Researcher: The target is an Hsp20 family small heat shock protein.

Target sequence: MYRPLKYYSDEFMKNINNRAKEIMTFMYPPVTMYEDNGYIGIEADLPGFSREDIKVTLEKNAIVIRAEREIKPEGTVFENQRPEKVFKRMSLPMEVDTEQEFSAKYNDGVLSLKIPVKNVKTVKIE

Starting minibinder: SWEEFKRRMREVLRLLYRDVEEEGLSEDEKIAIFTYYFAPSGNLKDPAEAARRAVAAVRAGSDEALDRFIEEYNRMSQ

Predicted starting complex, target first:
Amino acid sequence: MYRPLKYYSDEFMKNINNRAKEIMTFMYPPVTMYEDNGYIGIEADLPGFSREDIKVTLEKNAIVIRAEREIKPEGTVFENQRPEKVFKRMSLPMEVDTEQEFSAKYNDGVLSLKIPVKNVKTVKIE
Amino acid sequence: SWEEFKRRMREVLRLLYRDVEEEGLSEDEKIAIFTYYFAPSGNLKDPAEAARRAVAAVRAGSDEALDRFIEEYNRMSQ
Repeated sequence: MYRPLKYYSDEFMKNINNRAKEIMTFMYPPVTMYEDNGYIGIEADLPGFSREDIKVTLEKNAIVIRAEREIKPEGTVFENQRPEKVFKRMSLPMEVDTEQEFSAKYNDGVLSLKIPVKNVKTVKIE
Repeated sequence: SWEEFKRRMREVLRLLYRDVEEEGLSEDEKIAIFTYYFAPSGNLKDPAEAARRAVAAVRAGSDEALDRFIEEYNRMSQ
């Protein structure tokens, strides 16, 4: 927060916490997206979820990551920037092959995707 | 769905703006609150500029202005 929390009204803090949850649903997680040798790589920092609670889908040229968890701290919460729900939609920078399966791994809280690019054979015209 | 995502984000941005207005925050404080919630994604080059554009979009008062911001923001955060 811009100021110490105790300077804001209780009603404002309650409302902001509710807004934060919704905003974090759409902004989280941080990702790296790259292209390498015929595939699009995506690595997302998504710690603290069970693998079974993460769903990755390919829409028309976009990857959607959905995830859910419960976070139930004991005691007074002063700040929360950790989402319980994730919905991240990422437009892909090039056309991908929707007929091939893509790989996904989840290790050490990092979701790693490799999505094959639609291989267009381009020949040079002389 | 993308359309549902945009509708929910429009609602959240409007409610956040109303909350900062009702708290009586200065312009700089309003921008800082918006920046605080945009910055954790880690993918924005300039979270404060995104926050200023979000506030301007809410102030424009139309769903179209907010949708333009949400679409631009989605591209900036990738």

Modeller: All structures and outcomes here are computed predictions, not measurements.

Researcher: What does p.Phe5Ala/p.Tyr73Leu do to the binder? Phe5 lies against target Phe26 and Phe87, and Tyr73 against target Met27.

Modeller: Predicted binding is much stronger, and this candidate becomes the parent sequence. Ala5 keeps target Phe87, while Leu73 reaches target Phe26 and Met27. Smaller side chains may relieve crowding around target Phe26, though neither edit can be credited alone.

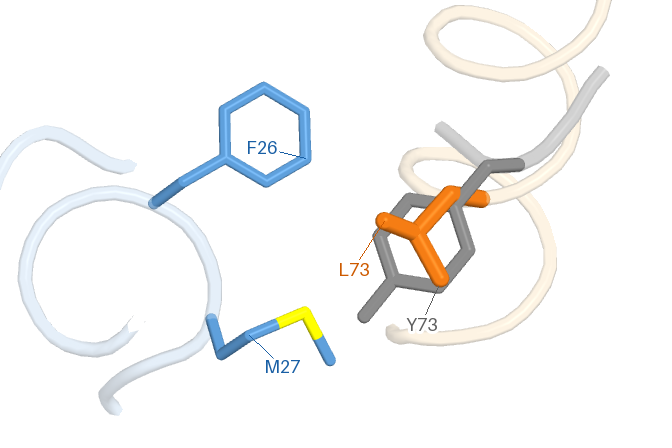
Binder edit p.Tyr73Leu, old side chain gray and new orange, with target Phe26 and Met27 in blue. The close-ups each come from a single predicted structure, whose polar contacts are dashed; the discussion ignores those that don't recur across predictions.

Researcher: And p.Arg8Met/p.Ser41Gln/p.Ile70Val/p.Gln78Arg? Arg8 grazes target Glu22, Ser41 contacts target Met27 and Tyr28, Ile70 target Phe26, and Gln78 target Met90 and Ser91.

Modeller: It is predicted to bind far more weakly. Met8 finds target Phe26 and Arg78 keeps target Ser91, but Val70 has no stable partner. Binder Pro40 and Gln41 lose backbone hydrogen bonds to target Tyr28, suggesting a displaced loop.

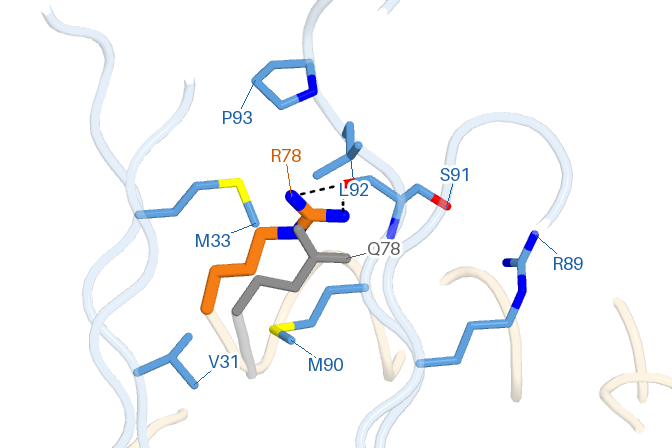
Edit p.Gln78Arg beside target Met90 and Ser91.

Researcher: What about p.Trp2Tyr/p.Leu15Glu/p.Pro40Gln/p.Asn74Glu? Trp2 and Asn74 both contact target Phe26 and Arg89, Leu15 target Arg19, and Pro40 target Tyr28 and Gln81.

Modeller: Predicted binding is weaker, despite salt bridges from Glu15 to target Arg19 and Glu74 to target Arg89. Tyr2 trades target Phe26 for Phe87, Gln40 loses the bond to target Tyr28, and Glu15 approaches the like charge of target Glu22. Any of these could contribute.

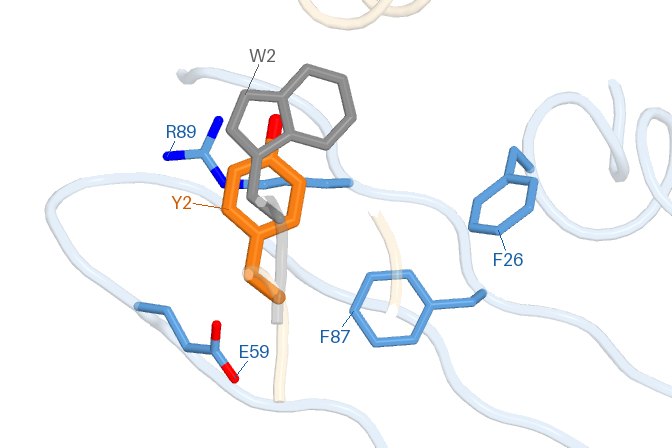
Edit p.Trp2Tyr with target Phe26, Phe87 and Arg89.

Researcher: How does p.Ser1Phe/p.Glu23Leu/p.Leu25Val/p.Ser77Met fare? Ser1 brushes target Arg66 and Phe87. Glu23 and Leu25 cover target Tyr8 and Phe12, and hydrogen bonds join Glu23 to target Ser9 and Ser77 to target Lys88.

Modeller: This candidate is predicted to bind more weakly. Phe1 settles against the same partners and Met77 meets target Phe26 and Met27, but those hydrogen bonds vanish and Val25 disengages. The added hydrophobic contact apparently fails to compensate.

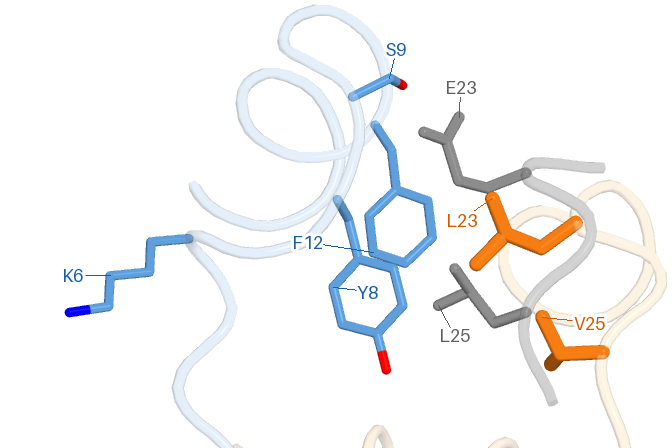
Edits p.Glu23Leu/p.Leu25Val near target Tyr8, Ser9 and Phe12.

Researcher: Take p.Trp2Arg/p.Val12Ala/p.Glu23Gln/p.Asn43Ser. Trp2 and Glu23 sit as before, Val12 touches target Arg19, Glu22 and Ile23, and Asn43 contacts target Pro30 and the Met27 backbone.

Modeller: Predicted binding is weaker. Arg2 loses target Phe26, Ala12 target Ile23, Gln23 target Tyr8 and Ser9, and Ser43 target Pro30. Several small losses probably add up.

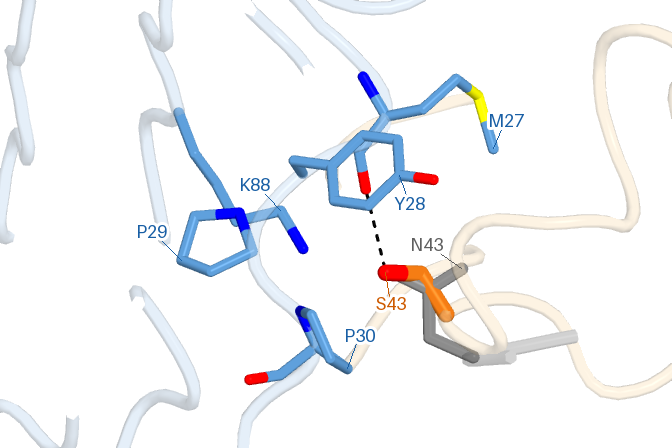
Edit p.Asn43Ser beside target Met27 and Pro30.

Researcher: And p.Asp19Ser/p.Asn43Trp? Asp19 touches target Phe12 and Asn15 and forms a salt bridge with target Arg19. Asn43 hydrogen-bonds to target Met27.

Modeller: Much weaker binding is predicted. Ser19 keeps only target Phe12, while Trp43 spreads across target Met27 through Pro30. Removing the acid or crowding the loop may outweigh that extra coverage.

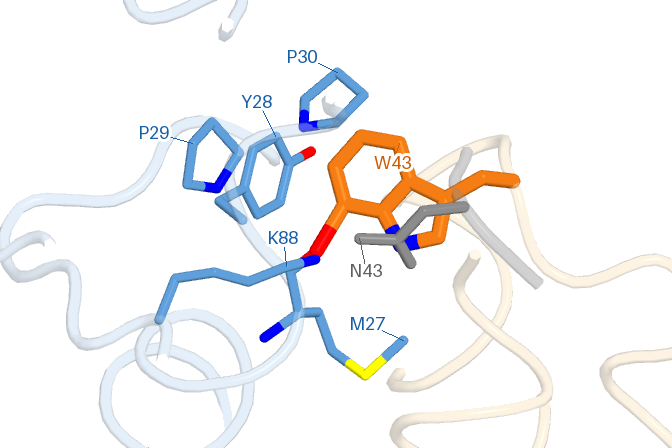
Edit p.Asn43Trp with target Met27, Tyr28, Pro29 and Pro30.

Researcher: What of p.Leu16Lys/p.Leu25Phe/p.Glu29Ala/p.Ser41Asn? Leu16 meets target Ile16 and Arg19, Leu25 target Tyr8 and Phe12, and Ser41 target Met27 and Tyr28. Glu29 skims target Tyr8.

Modeller: Predicted binding is far weaker. The binder cannot be placed reliably on the target, so there are no contacts to explain why.

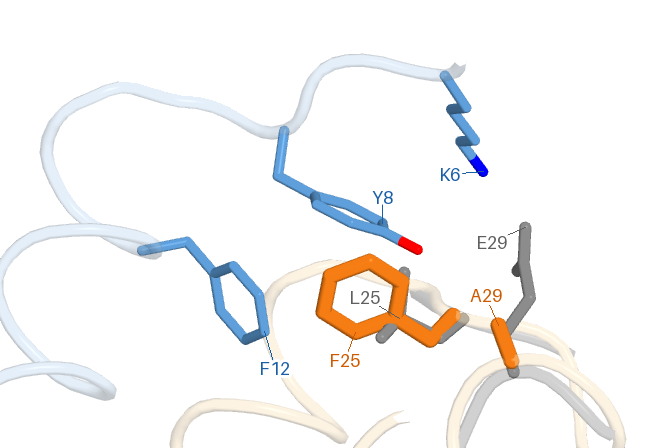
Edits p.Leu25Phe/p.Glu29Ala overlaid on the parent sequence's pose, near target Lys6, Tyr8 and Phe12.

Researcher: Consider p.Trp2Glu/p.Ser41Ile, where Trp2 rests on target Phe26 and Arg89, and Ser41 on target Met27 and Tyr28.

Modeller: It is predicted to bind much more weakly. Glu2 pairs with target Arg89 but leaves Phe26, and Ile41 keeps only target Met27. Binder Pro40, Asn43 and Leu44 also lose contacts, so this loop may need a small residue at 41.

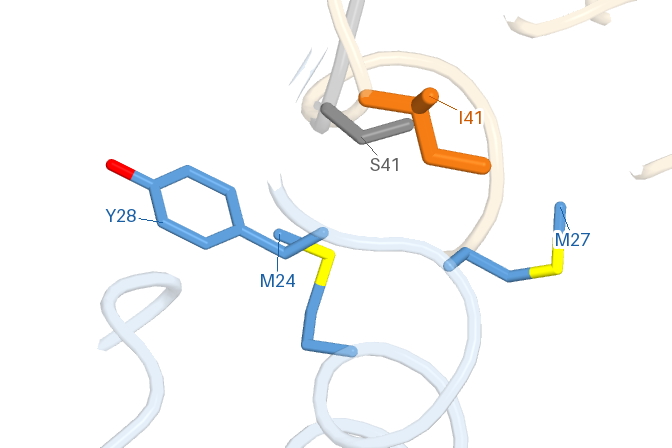
Edit p.Ser41Ile beside target Met24, Met27 and Tyr28.

Researcher: And p.Arg8Ile/p.Leu15Asp? Arg8 only just reaches target Glu22, and Leu15 leans on target Arg19.

Modeller: Predicted binding is weaker. Both positions keep their partners, so the contacts don't explain it. As with Glu15, an acid may be unwelcome near target Glu22.

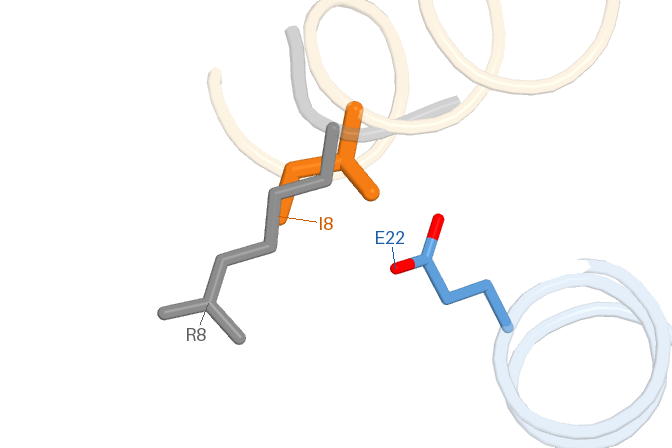
Edit p.Arg8Ile with target Glu22.

Researcher: What happens with p.Tyr36His/p.Tyr37Ala? Tyr36 hydrogen-bonds to target Glu79, and Tyr37 covers target Ile16, Ala20 and Ile23.

Modeller: This candidate is predicted to bind more tightly and becomes the parent sequence. His36 hydrogen-bonds to target Asn17, Ala37 touches target Ala20, and binder Ile33 gains target Ile16. Less bulk at 37 may let the binder's second helix settle against the target helix.

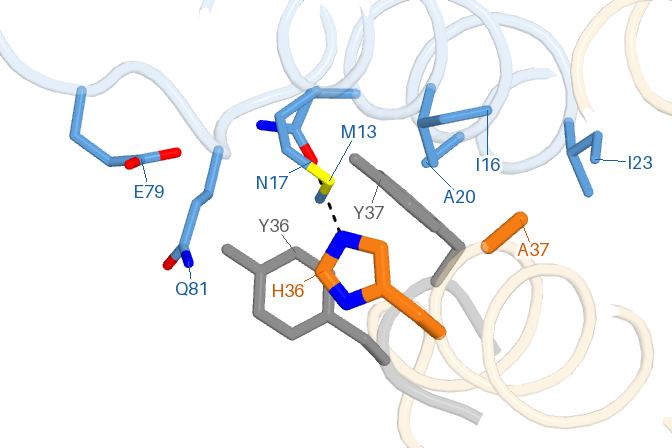
Edits p.Tyr36His/p.Tyr37Ala with target Ile16, Asn17, Ala20, Ile23 and Glu79.

Researcher: Then p.Leu15Gln/p.His36Tyr/p.Ala37Val/p.Asn43Val? The old residues contact target Arg19, Asn17, Ala20 and the Met27 backbone, respectively.

Modeller: Predicted binding is stronger, and all four edits enter the parent sequence. Gln15 keeps target Arg19. The restored Tyr36 now bonds to target Asn17 and nestles among target Leu5, Met13 and Ile16. Val37 adds target Ile23, and Val43 lies against target Met27 and Pro30. Fuller hydrophobic packing is the likely reason.

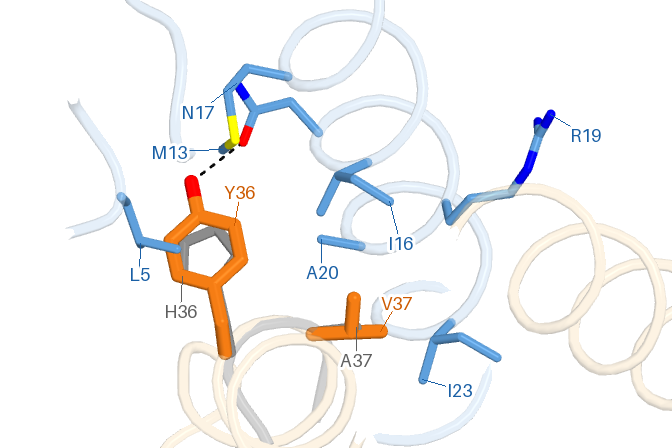
Edits p.His36Tyr/p.Ala37Val with target Leu5, Met13, Ile16, Asn17, Ala20 and Ile23.

Researcher: How about p.Met9Leu/p.Val43Thr? Met9 touches target Phe26, and Val43 target Met27 and Pro30.

Modeller: Predicted binding is about the same, so the parent sequence stays. Leu9 keeps target Phe26, and Thr43 keeps target Pro30 but not Met27. Similar-sized replacements seem tolerated here.

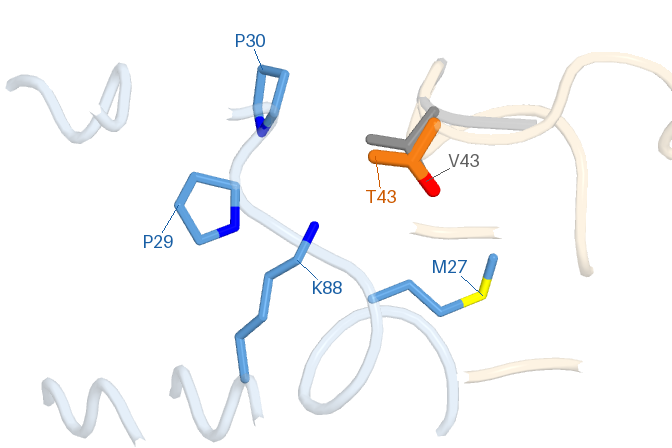
Edit p.Val43Thr near target Met27 and Pro30.

Researcher: And p.Trp2Glu/p.Val37Phe/p.Phe38Leu/p.Ser41Asn? Trp2 now meets target Arg89, Val37 target Ala20 and Ile23, Phe38 target Ile23, and Ser41 target Met27.

Modeller: It is predicted to bind far more weakly. Glu2 forms a salt bridge with target Arg89 and Phe37 adds target Arg19, but Leu38 and Asn41 make only glancing contacts. Binder Val12 and Leu13 lose target Ile23, perhaps because the ring at 37 pushes the helices apart, though the other edits could matter as much.

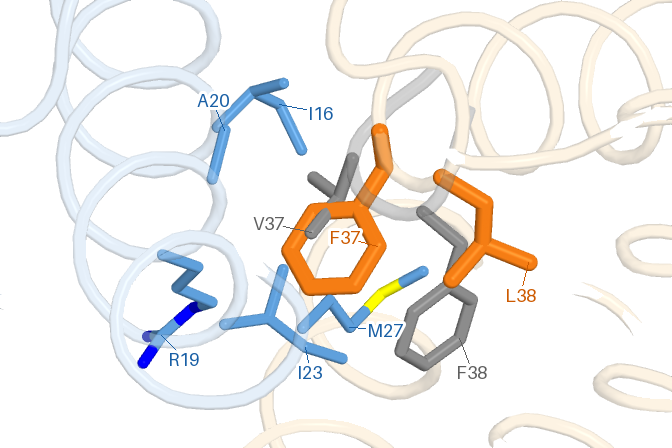
Edits p.Val37Phe/p.Phe38Leu with target Arg19, Ala20, Ile23 and Met27.

Researcher: What does p.Asn74Glu/p.Ser77Glu do? Asn74 hydrogen-bonds to the backbone of target Arg89, and Ser77's backbone to target Lys88.

Modeller: Predicted binding is essentially unchanged, and neither edit is kept. Glu74 bonds to target Ser91 and Glu77 pairs with target Lys88, while binder Gln78 loses target Met90 and Ser91. Gains and losses may cancel.

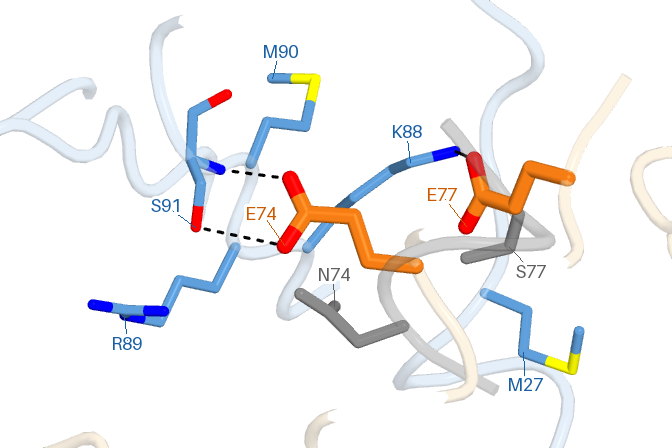
Edits p.Asn74Glu/p.Ser77Glu along target Lys88, Arg89, Met90 and Ser91.

Researcher: Take p.Arg8Thr/p.Leu16Val/p.Glu29Asp/p.Tyr36Lys. Arg8 pairs with target Glu22 and Glu29 with target Arg3. Leu16 touches target Arg19, and Tyr36 target Leu5, Met13, Ile16 and Asn17.

Modeller: It is predicted to bind about as tightly, leaving the parent sequence in place. Thr8 touches target Phe26, Val16 keeps target Arg19, and Asp29 pairs with target Lys6. Lys36 hardly engages and binder Asp19 loses its salt bridge, so the contacts don't explain this tolerance.

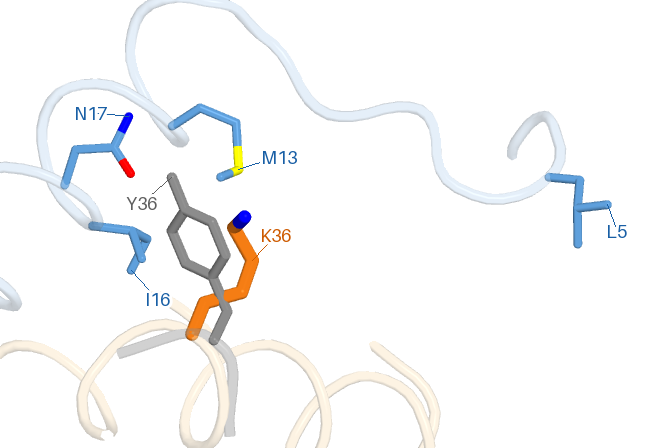
Edit p.Tyr36Lys with target Leu5, Met13, Ile16 and Asn17.

Researcher: And p.Ala5Phe/p.Val12Ala/p.Asp19Lys/p.Lys30Leu? Ala5 touches target Phe26 and Phe87, and Val12 target Arg19, Glu22 and Ile23. Asp19 pairs with target Arg19, while Lys30 has no lasting contact.

Modeller: Predicted binding is much weaker. Phe5 keeps the same partners, Ala12 scarcely reaches the target, and Leu30 stays unengaged. Lys19 meets target Phe12 and Asn15 without the salt bridge. Renewed crowding at 5, lost packing at 12 and repulsion from target Arg19 are all plausible causes.

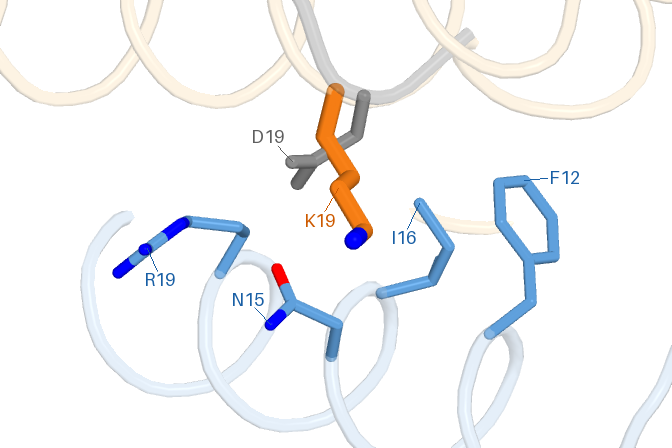
Edit p.Asp19Lys near target Phe12, Asn15 and Arg19.

Researcher: Which candidate comes out best overall?

Modeller: The one carrying p.Phe5Ala/p.Leu15Gln/p.Tyr37Val/p.Asn43Val/p.Tyr73Leu relative to the start. Its modelled interface is confident, and it is predicted to bind far more tightly than the starting binder.

Final sequence: SWEEAKRRMREVLRQLYRDVEEEGLSEDEKIAIFTYVFAPSGVLKDPAEAARRAVAAVRAGSDEALDRFIEELNRMSQ

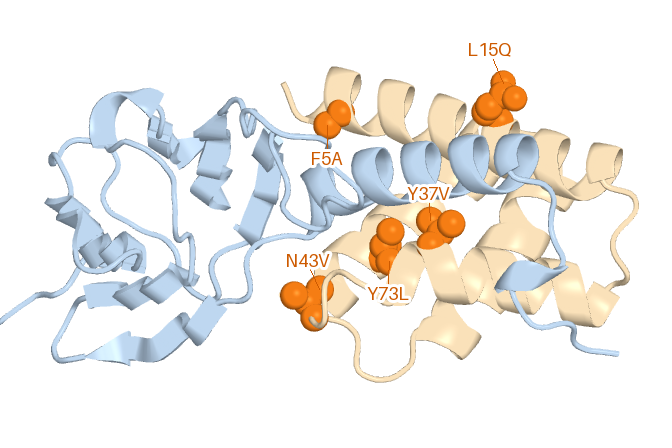
The final complex, target pale blue and binder pale orange, with side chains that differ from the start as orange spheres.

Researcher: What does this target want from a binder?

Modeller: The predictions favor close hydrophobic cover of target Ile16, Ala20, Ile23, Phe26 and Met27 without excess bulk. On the binder, that means alanine at 5, valine at 12 and 37, leucine at 73, and valine or threonine at 43. Binder Asp19 complements target Arg19, and Tyr36 packs well but appears replaceable.

They also favor keeping binder Trp2, Glu23, Leu25 and especially the small Ser41, since every candidate replacing that serine has much weaker predicted binding. They disfavor acids at 15, alanine at 12, replacing Asp19, and large rings at 5, 37 or 43, and extra salt bridges bring no reliable gain. Because the edits come in groups, each of these preferences is an inference.